# Redesigning a minibinder against a Cytophagales sensory transduction regulator

The starting design is a helical minibinder of 66 residues that lies against the strands and nearby loops of its target, a sensory transduction regulator from Cytophagales. All structures here are computed, and every effect on binding is a prediction drawn from them, not a measurement.

Target sequence: MNLKEFSEKFANKIGGDYNEYDDNHSIFIVPLPDERFQTVIAKLVNHEKYNRKAVQVTSKVCRVTENIDYATLLEASKDFVHTNFIVEDDFLKVDTSIFLEHTDDKLIEEAIKEVAYTADEWEFKITGQDNF

Starting binder: MSALQKKVARKLKREVKRSPKIKRYLQNSPIFGKAMAEGKTAREVAEALSEIQLRILLKVLNALDN

Predicted starting complex, target first:
Amino acid sequence: MNLKEFSEKFANKIGGDYNEYDDNHSIFIVPLPDERFQTVIAKLVNHEKYNRKAVQVTSKVCRVTENIDYATLLEASKDFVHTNFIVEDDFLKVDTSIFLEHTDDKLIEEAIKEVAYTADEWEFKITGQDNF
Amino acid sequence: MSALQKKVARKLKREVKRSPKIKRYLQNSPIFGKAMAEGKTAREVAEALSEIQLRILLKVLNALDN
């Protein structure tokens, strides 16, 4: 997949916004109900464990605090199709990585939507805020 | 300036100083590019944006920082 070409097409399709951050990053502004929106980052990365190129789709939920109930997050994640919770760089995030050779437009579109809706939902559930 | 405008101006100033890449990204954005025109201060940018644009910008900057 060509990340730039996909990103332009997808943003137009959902009525959201896209702009290229650099050759390996796309930033999506995904519209949500009630005039809300979520920022989702899609990146071309080398997956370190497997040494393969991947598309990572990720969005911040909140900063890690002592009050996060990780058991509750794990239980909730059983309903996710494409994504999971991760902790990275002191942030709780919703995230998925897909090997570049296995990507297709529909898979990535669904991953972006799930990341956006899930990150927005859980930020509010955990913090009562809408900062990310 | 409103509280939101002040918050966005502070965050924008910090992130643009840290990252020329963030500055270029915002200048090339369909949403923010006009307000981010060459020579504008962070205050001038925040004052040129609508409330919804300010909320979007704040979230974008939060997504891109540590």

On binder helix 2, K21 forms a salt bridge with target D22, I22 rests against target Y21, and Y25 lies across target N19, E20, Y21 and I27. In the following loop, binder P30 and I31 meet target N19 and D17, respectively.

Binder helix 4 covers target I27, I29, F37 and T39, and its K59 forms a salt bridge with target D130. Each mutant is built on the best design so far, called the incumbent, and compared with it. Mutations always refer to the binder.

## 1. R43K

Problem: For binding to the target, is R43K an upgrade or a downgrade?

Solution: Neither; a predicted sideways move. This helix 3 position stays positive and has no stable contact with the target either way. Binder P30 loses its contact with target N19 at no apparent cost, and the starting design remains the incumbent.

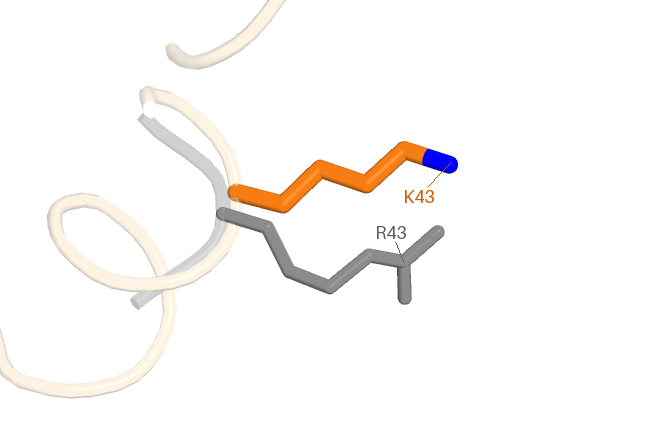
R43K, with the old side chain gray and the new one orange; target residues, blue in close-ups, are too distant to appear here. In every panel, a dashed line is a polar contact in that particular model; the discussion ignores those that don't recur across predictions.

## 2. N28L+N62Y+N66W

Problem: Would ordering N28L+N62Y+N66W give me a better binder than I have now?

Solution: No, a worse one is predicted, and it is dropped. In the incumbent, binder N62 hydrogen-bonds with target K60 and N131 and leans on target F132, while binder N28 and N66 only graze the surface. The mutant cannot be placed reliably. Bulkier side chains may not fit, but no single mutation can be blamed.

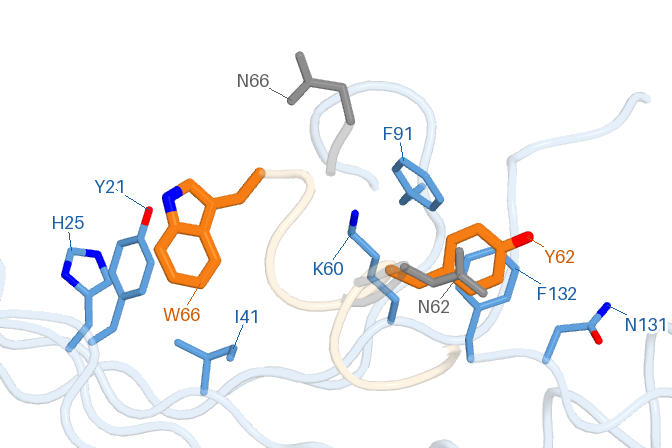
N62Y and N66W, with target residues including K60, F91, N131 and F132.

## 3. V16T

Problem: Does V16T rate as positive, negative or null for affinity?

Solution: Null, most likely, by the prediction. Threonine adds a hydroxyl while keeping valine's branched shape, and neither residue engages the target from this spot on helix 1. The binder keeps V16.

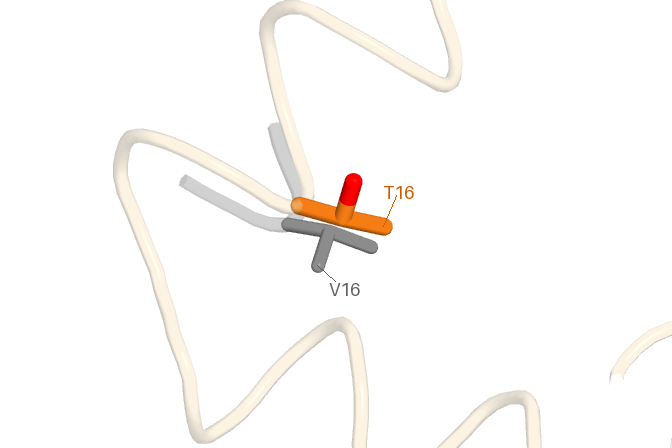
V16T, with no target residue near enough to draw.

## 4. M1Q+V16I+I52K

Problem: Does M1Q+V16I+I52K show enhanced affinity over the incumbent?

Solution: No, predicted affinity is comparable. Binder positions 1 and 16 stay off the interface. On helix 4, lysine at 52 only skims target E35 and F37, as isoleucine does, and forms no salt bridge with the glutamate. None of these mutations is kept.

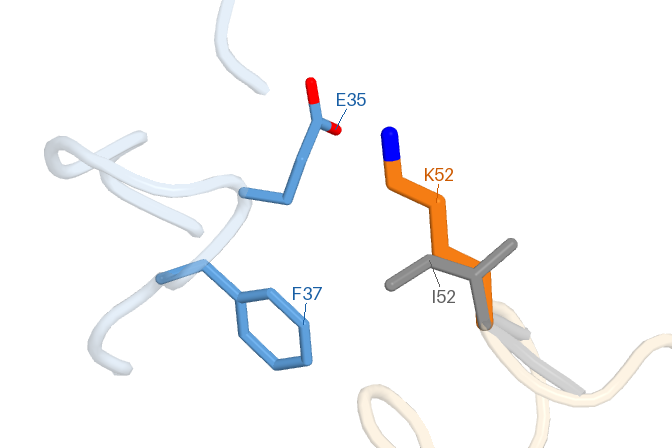
I52K beside target E35 and F37.

## 5. I56K

Problem: Is I56K an upgrade or a downgrade for binding?

Solution: A predicted upgrade. Binder I56, on helix 4, sits against target I29 and F37. Lysine preserves those contacts and adds a salt bridge to target D17, while binder R55 gains a hydrogen bond to the backbone of target E35.

Lysine probably suits this spot because its hydrocarbon stem can cover the hydrophobic patch while its charged tip reaches the acid beside it. This mutant becomes the incumbent.

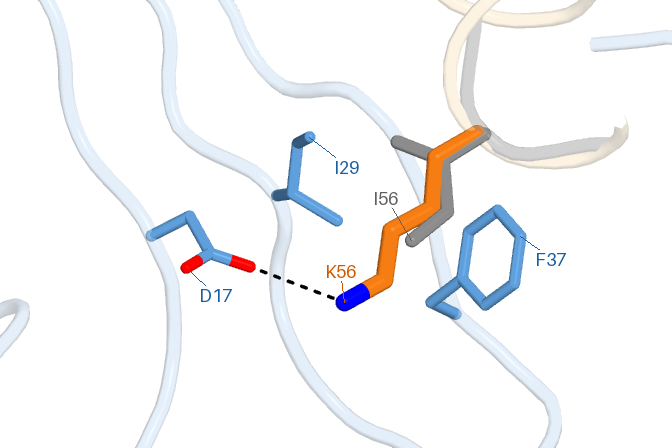
I56K with target D17, I29 and F37.

## 6. K56A

Problem: Would ordering K56A get me a better binder?

Solution: No, a far worse one, according to the prediction. Alanine gives up the salt bridge to target D17 and the contact with target I29, and hardly reaches target F37. Among other shifts, binder R55 lets go of target E35 and F37. A methyl group seems too short to do either of lysine's jobs, so the binder keeps K56.

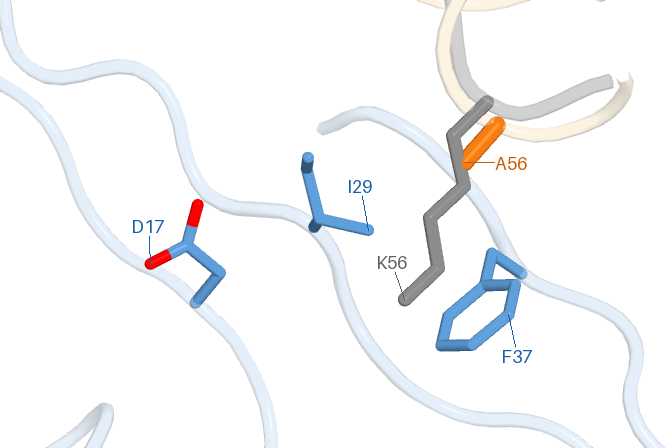
K56A with target D17, I29 and F37.

## 7. E15M

Problem: Is E15M positive, negative or null for affinity?

Solution: Most likely positive, as modelled. Neither glutamate nor methionine at this helix 1 position holds a contact with the target, and binder R55 loses its hydrogen bond to target E35, so the contacts do not explain the gain. An effect on the binder's own fold or charge is possible. E15M joins I56K in the incumbent.

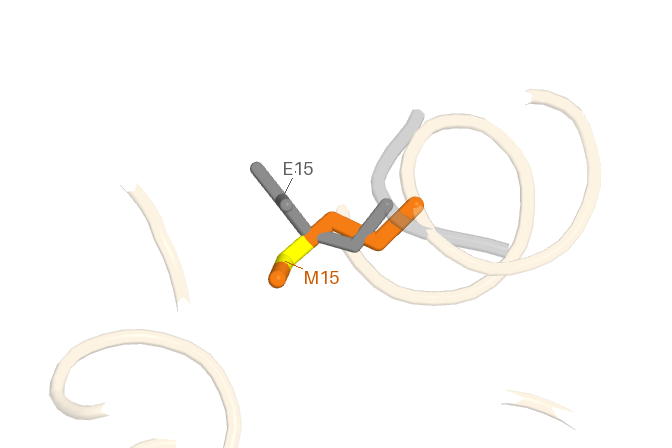
E15M, with no target residue in drawing range.

## 8. K59Q+V60Y+L64V

Problem: Does K59Q+V60Y+L64V bind more tightly than the incumbent?

Solution: No, predicted binding is greatly diminished. In the incumbent, binder K59 pairs with target D130 and hydrogen-bonds to the backbones of target F37 and F132. Binder V60 meets target I29, and binder L64 meets target Y21 and I27.

The mutant has no dependable bound arrangement and is discarded. Removing a charge while resizing the hydrophobic side chains plausibly spoils the fit of helix 4, though the effects cannot be separated.

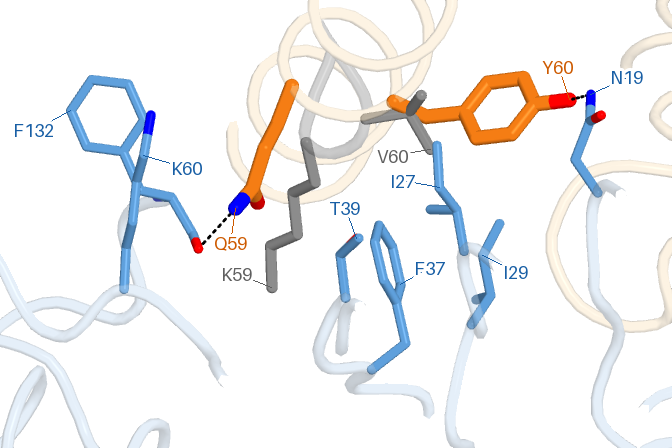
K59Q and V60Y, with target residues including I27, I29, F37 and F132.

## 9. I22L+N28R+R55H

Problem: For binding, is I22L+N28R+R55H an upgrade or a downgrade?

Solution: Neither; the computed result is a sideways move. Binder L22 touches target Y21 more lightly than isoleucine does, binder position 28 stays peripheral, and histidine at 55 retains arginine's contact with target F37. Binder K59 loses its hydrogen bond to target F132. The incumbent stands.

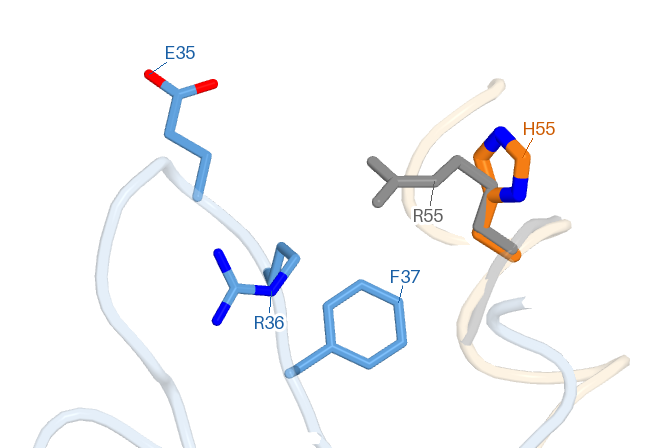
R55H near target E35, R36 and F37.

## 10. I31T

Problem: Would I get a better binder by ordering I31T?

Solution: No, the prediction is a worse binder. From the loop, binder I31 presses against target D17, whereas threonine only brushes it. The smaller, more polar side chain may give less cover to the aspartate that pairs with binder K56. Isoleucine stays.

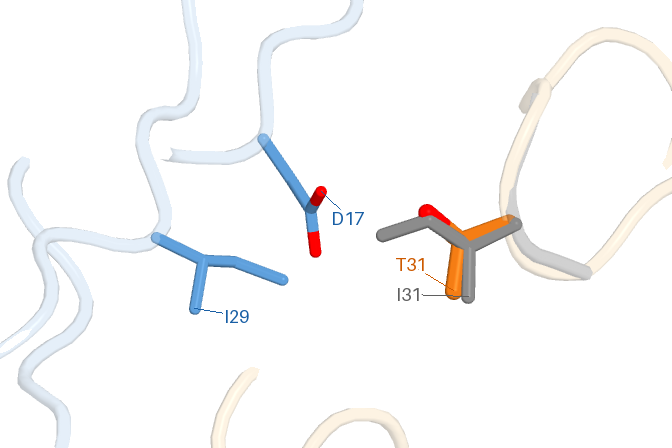
I31T with target D17 and I29.

## 11. L26V

Problem: How does L26V rate for affinity: positive, negative or null?

Solution: Null is the likely outcome in the model. Neither side chain at this helix 2 position has a lasting target contact. Binder R55 gains a hydrogen bond to target E35 as binder K59 loses its bond to target F132. The mutation is not carried forward.

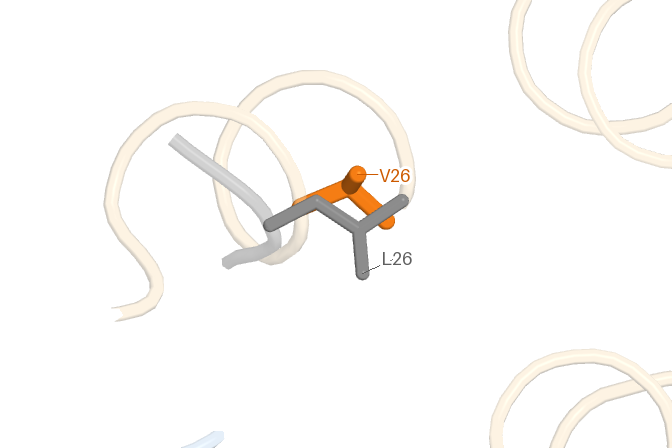
L26V, with no target residue close enough to show.

## 12. I52T

Problem: Does I52T enhance affinity over the incumbent?

Solution: No, computed affinity is comparable. In this incumbent, binder I52 rests on target F37, and threonine makes only glancing contact. Together with the earlier lysine at this position, that suggests the contact contributes little. The incumbent is unchanged.

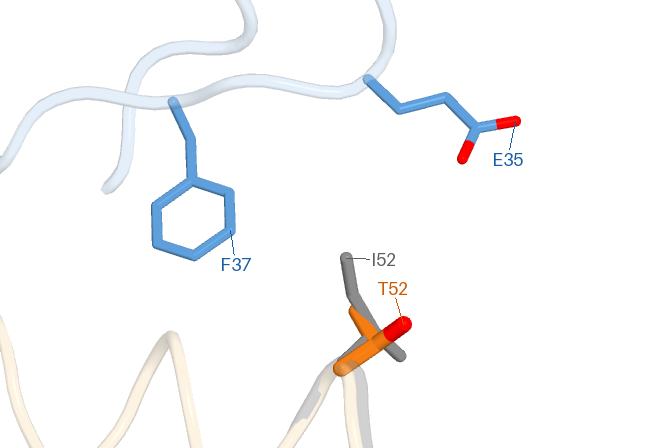
I52T beside target E35 and F37.

## 13. K56L

Problem: Is K56L an upgrade or a downgrade against this target?

Solution: A large predicted downgrade. Leucine still contacts target I29 and F37 but cannot form the salt bridge with target D17, and binder I52 and R55 both come away from target F37. Hydrophobic contact alone appears to be a poor substitute for lysine, consistent with the original isoleucine also faring worse. The binder retains K56.

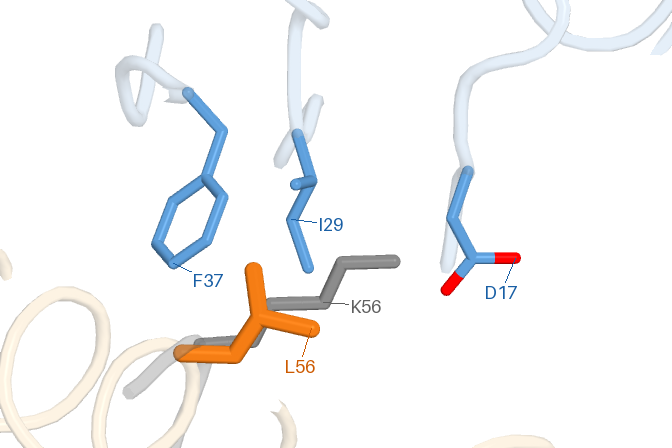
K56L with target D17, I29 and F37.

## 14. P30L

Problem: Would ordering P30L improve on the binder I have?

Solution: No, an equivalent binder is expected. Leucine in the loop has a fainter contact with target N19 than proline does. The hydrogen bonds from binder Y25 to target N19 and from binder K59 to target F132 also disappear, so they seem dispensable here. Proline stays.

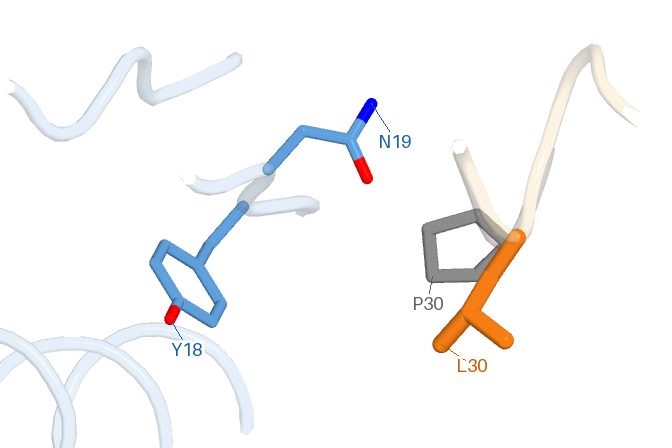
P30L near target Y18 and N19.

## 15. A63D

Problem: Is the effect of A63D on affinity positive, negative or null?

Solution: Strongly negative, most likely, as computed. On helix 4, aspartate keeps alanine's contact with target T39 and its backbone hydrogen bond to target K60, and also reaches target I41. Binder K59 shifts toward target Q38 and E123, losing its hydrogen bond to target F37 and its close packing with target D130.

A charge beside hydrophobic I41 on the target may be costly to strip of water, and the new contacts apparently do not compensate. The mutant is dropped.

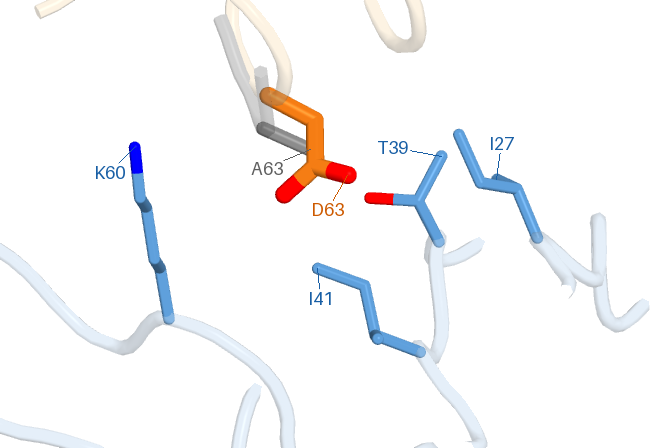
A63D with target I27, T39, I41 and K60.

## 16. V16T+P30A+A63S

Problem: Does V16T+P30A+A63S show higher affinity than the incumbent?

Solution: No, predicted affinity is diminished. Binder T16 stays off the interface, binder A30 has less contact with target N19 than proline, and binder S63 keeps alanine's contacts with target T39 and K60. Binder I52 slips off target F37. V16T alone is neutral in the starting design, but the cause of this loss is not isolated. The incumbent holds.

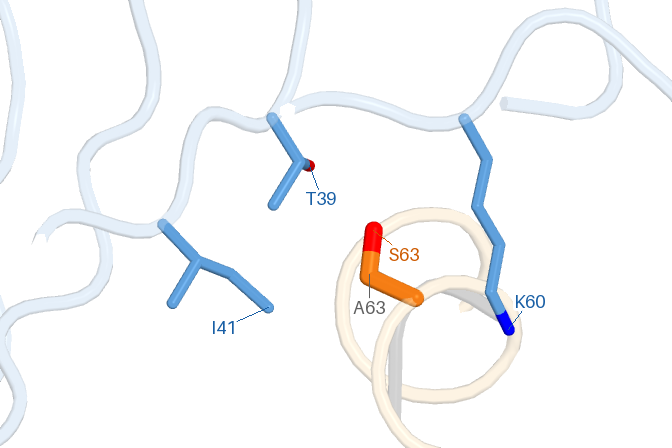
A63S with target T39, I41 and K60.

## 17. K17E+F32W+A63S

Problem: Is K17E+F32W+A63S an upgrade or a downgrade for binding?

Solution: An upgrade, by the prediction. In the binder's loop, W32 settles against target I29, where phenylalanine has no stable contact. Binder position 17 stays off the interface, binder S63 preserves the contacts with target T39 and K60, and binder K59 loses its hydrogen bond to target F132.

The larger tryptophan ring may cover more of the hydrophobic patch, but no mutant tests it alone. All three mutations enter the incumbent.

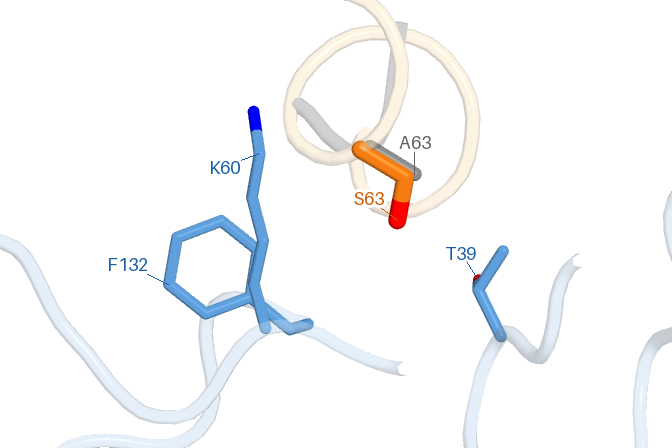
A63S with target T39, K60 and F132.

## 18. G39A

Problem: Would ordering G39A give me a better binder?

Solution: No, the modelled binder is equivalent. Alanine restricts a loop's backbone more than glycine does, but neither residue makes a persistent target contact here. Glycine is retained.

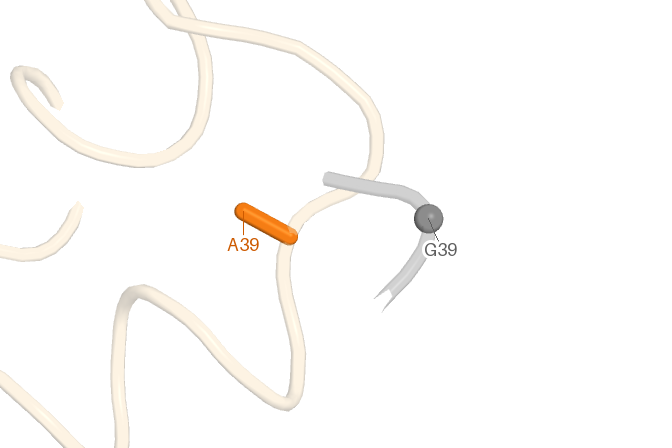
G39A, with the old binder laid onto the new pose and no target residue near enough to draw.

## 19. R43E

Problem: Does R43E count as positive, negative or null for affinity?

Solution: Most likely null, in the prediction. This helix 3 position remains out of contact after the charge reversal. Since lysine is also neutral in effect here, the site seems indifferent to the sign of its charge. The incumbent stays.

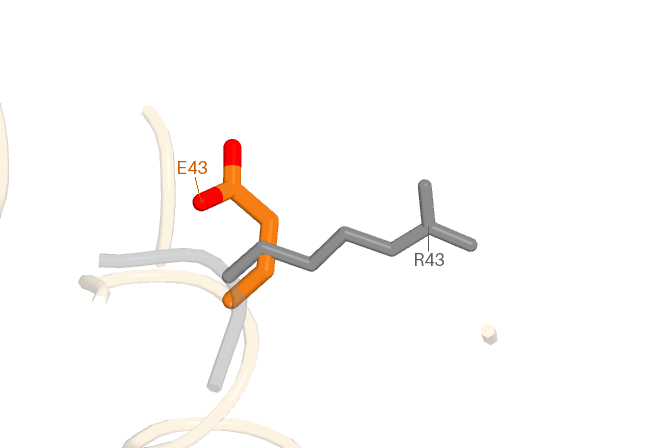
R43E, with no target residue close enough to appear.

## What this target wants from a binder

The best design carries E15M+K17E+F32W+I56K+A63S. It is predicted to bind far better than the starting design, and its interface is modelled with confidence.

Final binder: MSALQKKVARKLKRMVERSPKIKRYLQNSPIWGKAMAEGKTAREVAEALSEIQLRKLLKVLNSLDN

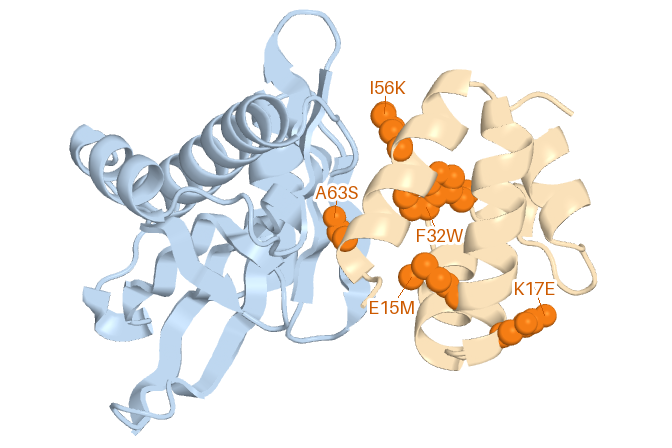
The final complex, with the target pale blue, the binder pale orange and the side chains that differ from the start as orange spheres.

The predictions favor covering the hydrophobic patch at target I29 and F37 while pairing with the acids around it. The clearest case is binder position 56, where lysine does both and outperforms isoleucine, leucine and alanine. In the binder's loop, isoleucine is favored over threonine at 31, beside target D17. Tryptophan at 32 reaches target I29, though its benefit is seen only in combination.

On helix 4, the predictions favor keeping binder K59, V60 and L64 as a group, supplying a positive charge for target D130 and aliphatic side chains for target I29, I27 and Y21. Binder position 63 accommodates a small, uncharged residue, alanine or serine. Binder K21, Y25 and N62 supply a salt bridge, aromatic packing and hydrogen bonds, respectively, although none is tested alone.

The changes to avoid, on these predictions, are replacing binder K56 with a nonpolar residue, putting aspartate at 63, and adding bulk at 28, 62 and 66 together. Mutations away from the interface mostly leave predicted binding unchanged, with E15M an exception that the contacts do not explain.